# Side-chain swaps in a nanobody against a HIT domain-containing protein

This site on a HIT domain-containing protein from Verrucomicrobiae mixes aromatic and small aliphatic side chains with charged ones, mostly on helices and loops. A binder has to cover the oily surface while finding partners for any polar groups it takes away from water.

Target sequence: MVFHLGMEFQLHPRLAAGGFELGQVDSCRVLLKNHASFPWILIVPEVADGIEDLHQLDERRYAEVVGLIRRVSLFVADYFRPEKLNVGCIGNMVRQMHIHVVGRNSDDPAWPSTVWAYEGKSAYAPEAIRVAAREALGLE

Starting nanobody: QVQLQESGGGLVQAGGSLRLSCVASGRTFDLVEMVWFRQAPGKERKFVAAITERFIVYAESVKGRFTISRDNAKNTVHLQMNSLKPEDTAVYYCHSIARNFRDGYWGKGTQVTVSS

Every structure and outcome here is computed, and none comes from a binding experiment. Numbering is sequential along each chain, with no antibody scheme, and residues belong to the nanobody unless marked as the target's.

## F101->L

The F101->L mutant scores far below the starting design. In CDR3, F101 rests against target S37, F38, P39, F80 and Y124, and its backbone hydrogen-bonds to target S122. With leucine, the nanobody cannot be placed reliably. The smaller side chain may fit this patch poorly in the starting loop.

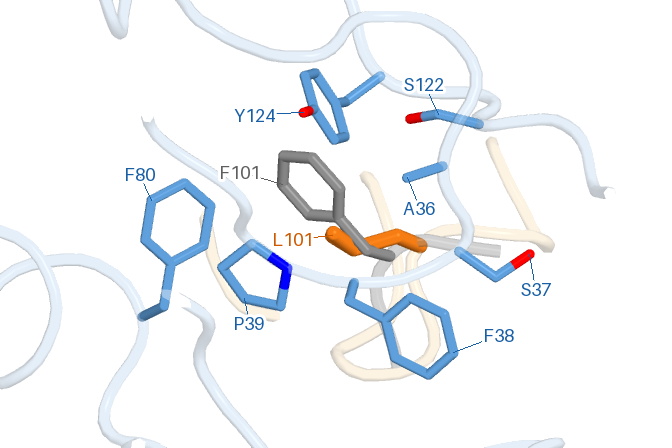
F101->L beside target F38, P39, F80 and Y124, with the old side chain gray, the new one orange and target residues blue. These views use one predicted model apiece and draw its polar contacts as dashes; a bond that most other predictions lack is treated as absent in the text.

## E53->A/F55->I/F101->L/R102->A

E53->A/F55->I/F101->L/R102->A ranks lower than the start. CDR2 gives up the E53 salt bridge to target R81 and the F55 ring against target F75, D78 and Y79. CDR3 loses the F101 ring and the arginine touching target P109. No dependable pose emerges, although the drop is smaller than with F101->L alone.

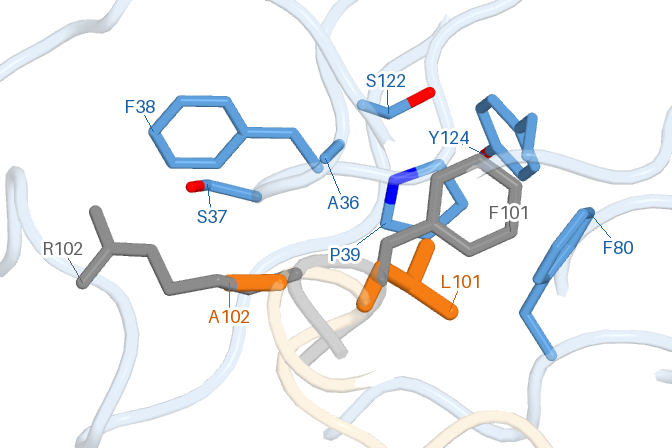
F101->L/R102->A near target S37, F38, P39 and Y124.

## E33->Y/T52->A/V57->F/H95->M

Predicted binding is much weaker with E33->Y/T52->A/V57->F/H95->M. In the starting design, E33 and T52 meet target Y79, V57 lies against target V131 and A132, and H95 grazes target Y124 and A125. The mutant's placement is uncertain, and no single swap can be blamed.

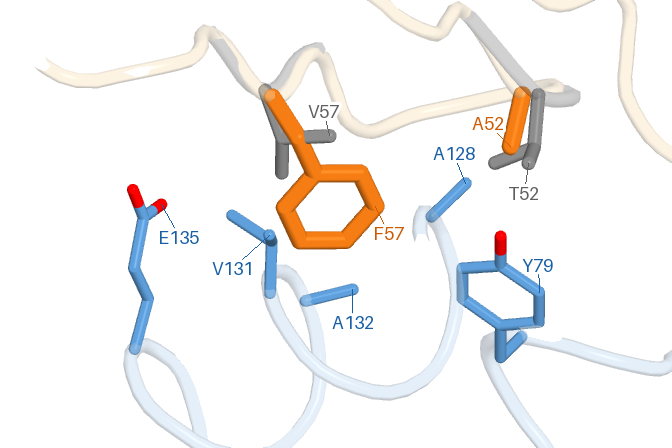
V57->F/T52->A laid onto the earlier pose, near target Y79, V131 and A132.

## I97->P

I97->P has a large negative predicted effect. I97 in CDR3 contacts target Y124, while the mutant finds no clear pose. Proline restricts the backbone and removes an amide hydrogen, which may distort the base of the loop.

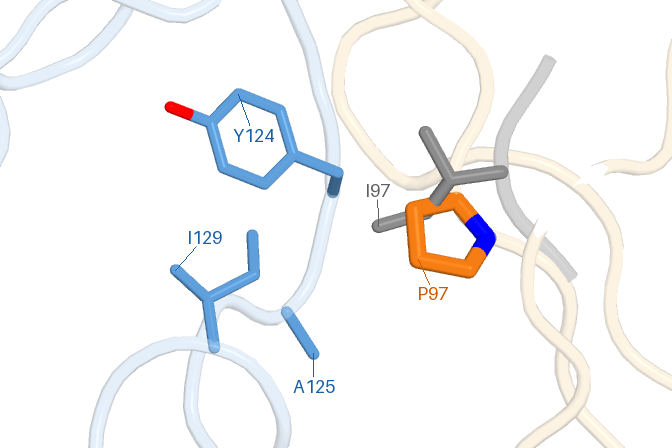
I97->P laid onto the earlier pose, near target Y124, A125 and I129.

## R99->Y

With R99->Y, the design ranks far lower than the start. R99 in CDR3 forms a salt bridge with target E83 and a hydrogen bond to target N105. Tyrosine cannot supply the positive charge, a plausible reason why the mutant lacks a trustworthy pose.

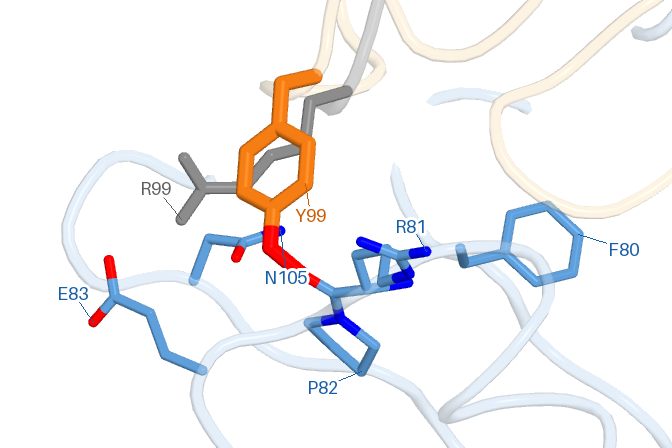
R99->Y beside target E83 and N105.

## A98->G

A98->G scores above the start and becomes the best design so far. Neither residue at this CDR3 position touches the target steadily, but the neighbors gain contacts. R99 adds a salt bridge to target D107, and N100 hydrogen-bonds to target N105 and, backbone to backbone, to target F38. Glycine's flexibility may let the loop settle more closely.

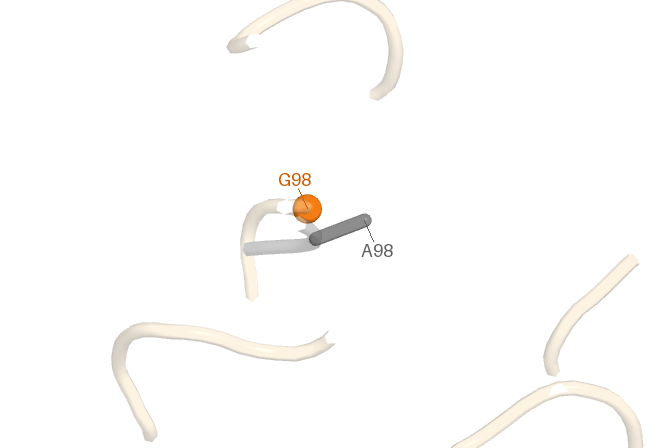
A98->G, with no target residue near enough to draw.

## T52->I/I97->Y/N100->D/F101->M

Added to A98->G, T52->I/I97->Y/N100->D/F101->M has a strongly negative predicted effect. Beforehand, T52 touches target Y79, I97 brushes target Y124, F101 covers the patch around target F80, and N100 hydrogen-bonds to target N105 and D107. Aspartate could be repelled by target D107 and D108, but the combined swaps and an unresolved pose leave the cause open.

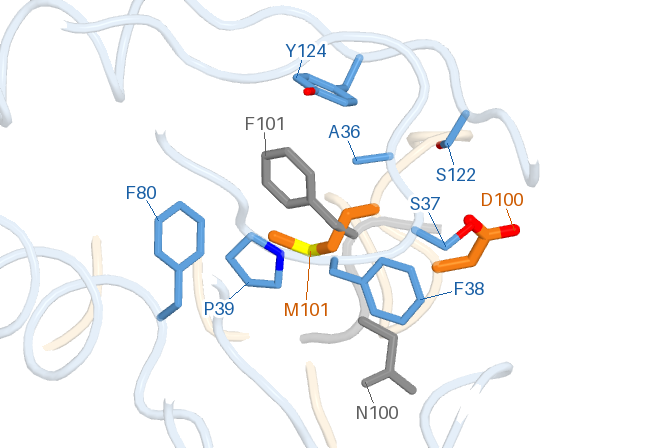
F101->M/N100->D laid onto the earlier pose, near target F38, P39, F80 and Y124.

## F55->Y

F55->Y scores far below the best design so far. The CDR2 phenylalanine nestles among target F75, D78, Y79 and A132, all on helices. Tyrosine adds only a hydroxyl, yet the pose becomes unreliable, suggesting that this group lacks room or a hydrogen-bond partner.

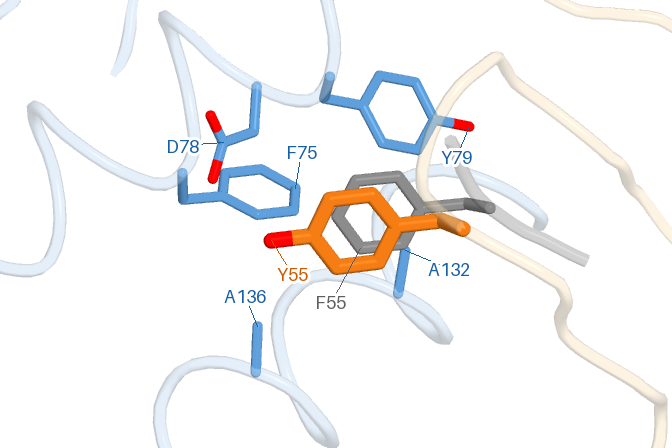
F55->Y among target F75, D78, Y79 and A132.

## I97->V/F101->L/R102->A/G104->P

Predicted binding is stronger with I97->V/F101->L/R102->A/G104->P, and these CDR3 swaps are carried forward alongside A98->G. V97 sits against target Y124, which I97 only skimmed. L101 keeps contact with target P39, F80 and Y124, and both L101 and A102 form backbone hydrogen bonds with target A36. P104 is in marginal contact with target A123. The contacts of R102 with target S37 and S122 disappear, as does the E53 salt bridge to target R81.

F101->L, so costly on its own, is thus tolerated in this company, perhaps because the altered loop presents it differently. The gain belongs to the group.

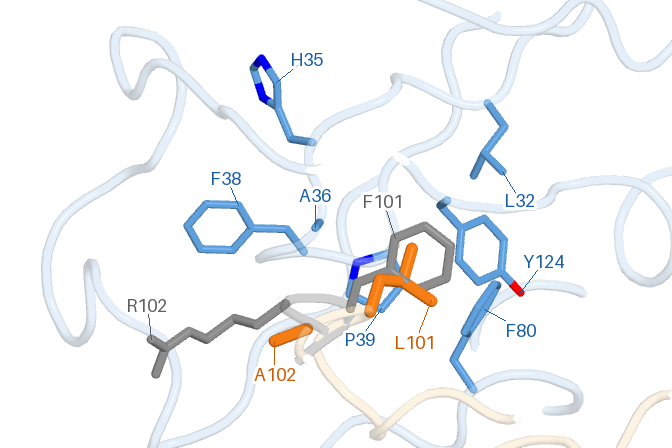
F101->L/R102->A near target A36, P39, F80 and Y124.

## L101->Q

L101->Q ranks lower than the best design so far. Glutamine still reaches target P39, F80 and Y124, but the backbone bond to target A36 is lost, along with one from N100 to target S37. A polar amide probably suits this oily patch less well than leucine.

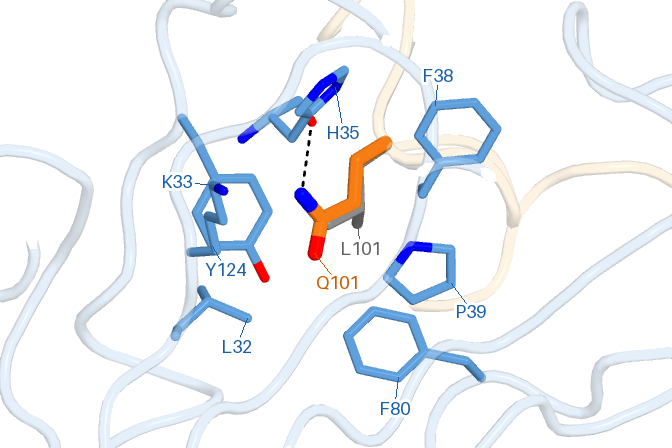
L101->Q beside target P39, F80 and Y124.

## E33->T

The predicted effect of E33->T is large and negative. E33 in CDR1 hydrogen-bonds to target Y79. The shorter threonine leans on that residue and bonds to its backbone, and the nanobody shifts, with framework F37 trading target A125 for A128. Glutamate's reach may help hold the more favorable orientation.

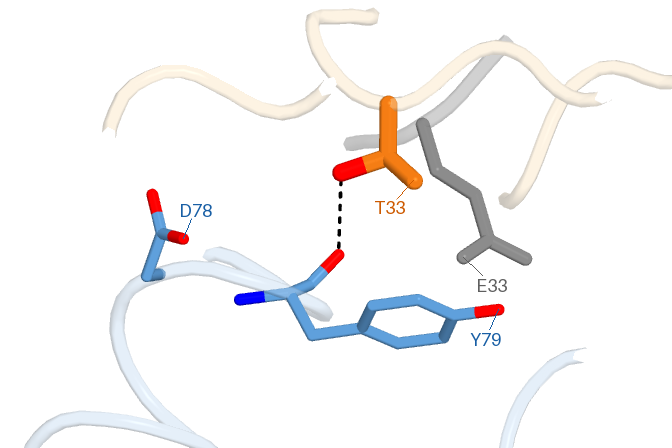
E33->T near target D78 and Y79, with the old binder laid onto the new pose.

## V32->W/E33->L/V57->H/N100->S

V32->W/E33->L/V57->H/N100->S scores far below the best design so far. Bulkier rings replace the valines against target Y79 and F80 and against target V131 and A132. Leucine cannot make the E33 hydrogen bond, and serine may be too short to link target N105 and D107. Without a credible pose, these possible costs cannot be separated.

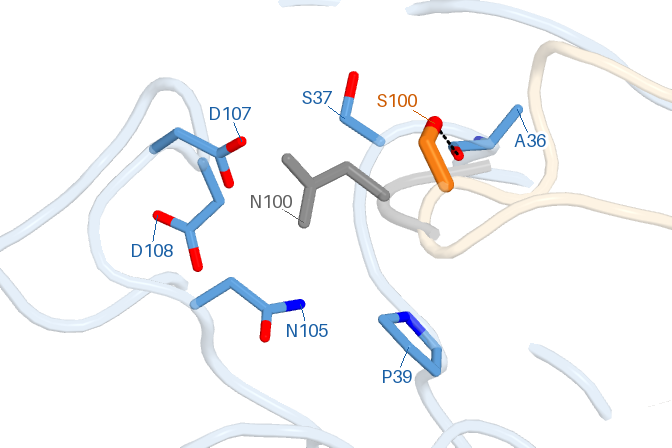
N100->S near target S37, N105, D107 and D108.

## T52->Y

T52->Y makes predicted binding much weaker. The compact CDR2 threonine abuts target Y79, while the mutant has no well-defined placement. A large ring may not fit there.

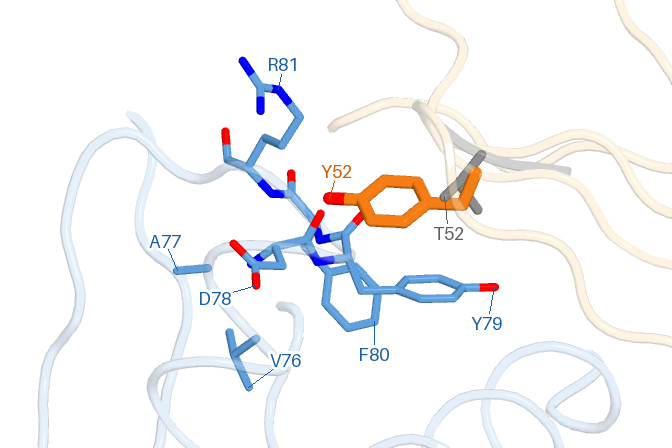
T52->Y laid onto the earlier pose, near target D78, Y79 and F80.

## V57->F

On its own, V57->F ranks far lower than the best design so far. V57 in CDR2 already meets the target helix at V131 and A132. Phenylalanine is also hydrophobic, so its size or shape is the likelier problem, though the pose is too uncertain to confirm this.

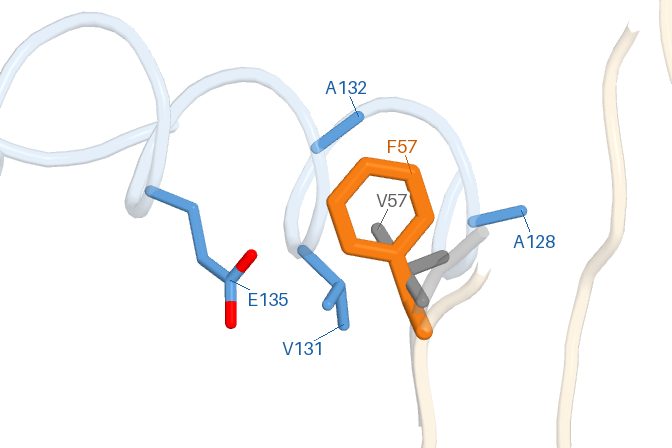
V57->F beside target A128, V131, A132 and E135.

## V97->R

For V97->R, the predicted effect is negative. Arginine keeps the contact with target Y124, and E53 regains its salt bridge to target R81. However, V32 leaves target Y79, F37 leaves target E127, and N100 loses its backbone bond to target S37. The recovered charge pair apparently does not pay for accommodating arginine.

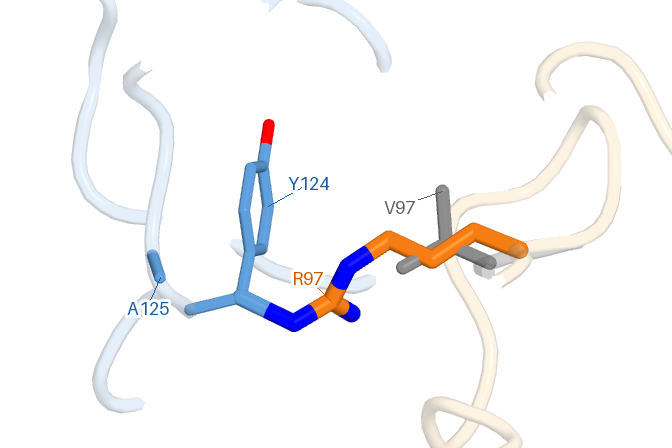
V97->R beside target Y124 and A125.

## H95->Y

H95->Y scores far above the best design so far and is kept. At the base of CDR3, histidine lies against target A125, and tyrosine preserves that contact while adding a hydrogen bond to the same residue's backbone. E33 also settles against target Y124 and P104 against target A123, although V32 parts from target Y79 and N100 loses its backbone bond to target S37. Tyrosine's longer reach plausibly anchors this target loop.

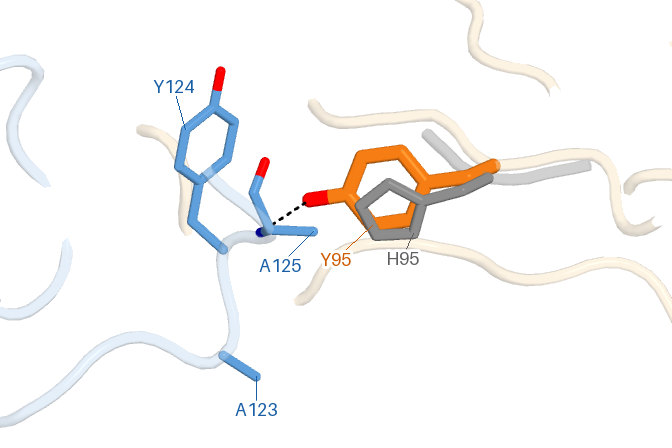
H95->Y beside target A123, Y124 and A125.

## H95->Y/I97->V/A98->G/F101->L/R102->A/G104->P

The overall best design carries these swaps, all in CDR3. It ranks far higher than the start, and its interface is predicted with confidence.

Final nanobody: QVQLQESGGGLVQAGGSLRLSCVASGRTFDLVEMVWFRQAPGKERKFVAAITERFIVYAESVKGRFTISRDNAKNTVHLQMNSLKPEDTAVYYCYSVGRNLADPYWGKGTQVTVSS

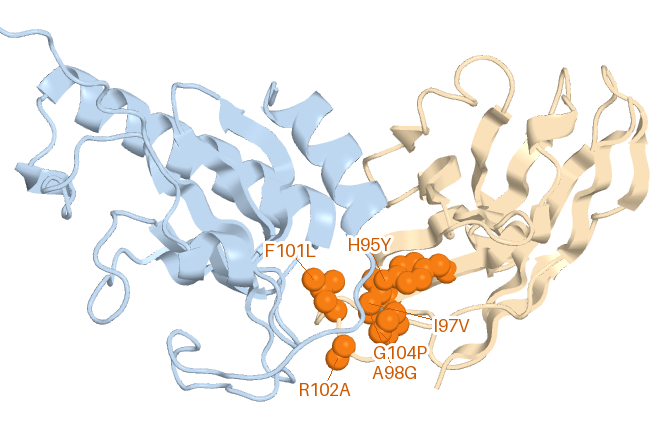
The whole final complex, with the target pale blue, the binder pale orange and side chains that differ from the start as orange spheres.

## What this target wants from a binder

Against the target helices, the predictions favor the original residues: E33 hydrogen-bonding to target Y79, compact T52 and V57, and an F55 ring without a hydroxyl. Framework F37 and F47 also cover the surface around target E127, though alternatives are untested.

In CDR3, they favor a tyrosine at 95 that reaches the backbone of target A125, a branched aliphatic residue at 97 against target Y124, and glycine at 98. Positive R99 pairs with target E83 and D107, while N100 hydrogen-bonds to target N105 and D107. Position 101 suits a hydrophobic side chain against target P39, F80 and Y124, with leucine's success depending on the surrounding loop.

The predictions argue against large rings at 52 or 57, threonine at 33, proline or arginine at 97, tyrosine at 99 and a polar amide at 101.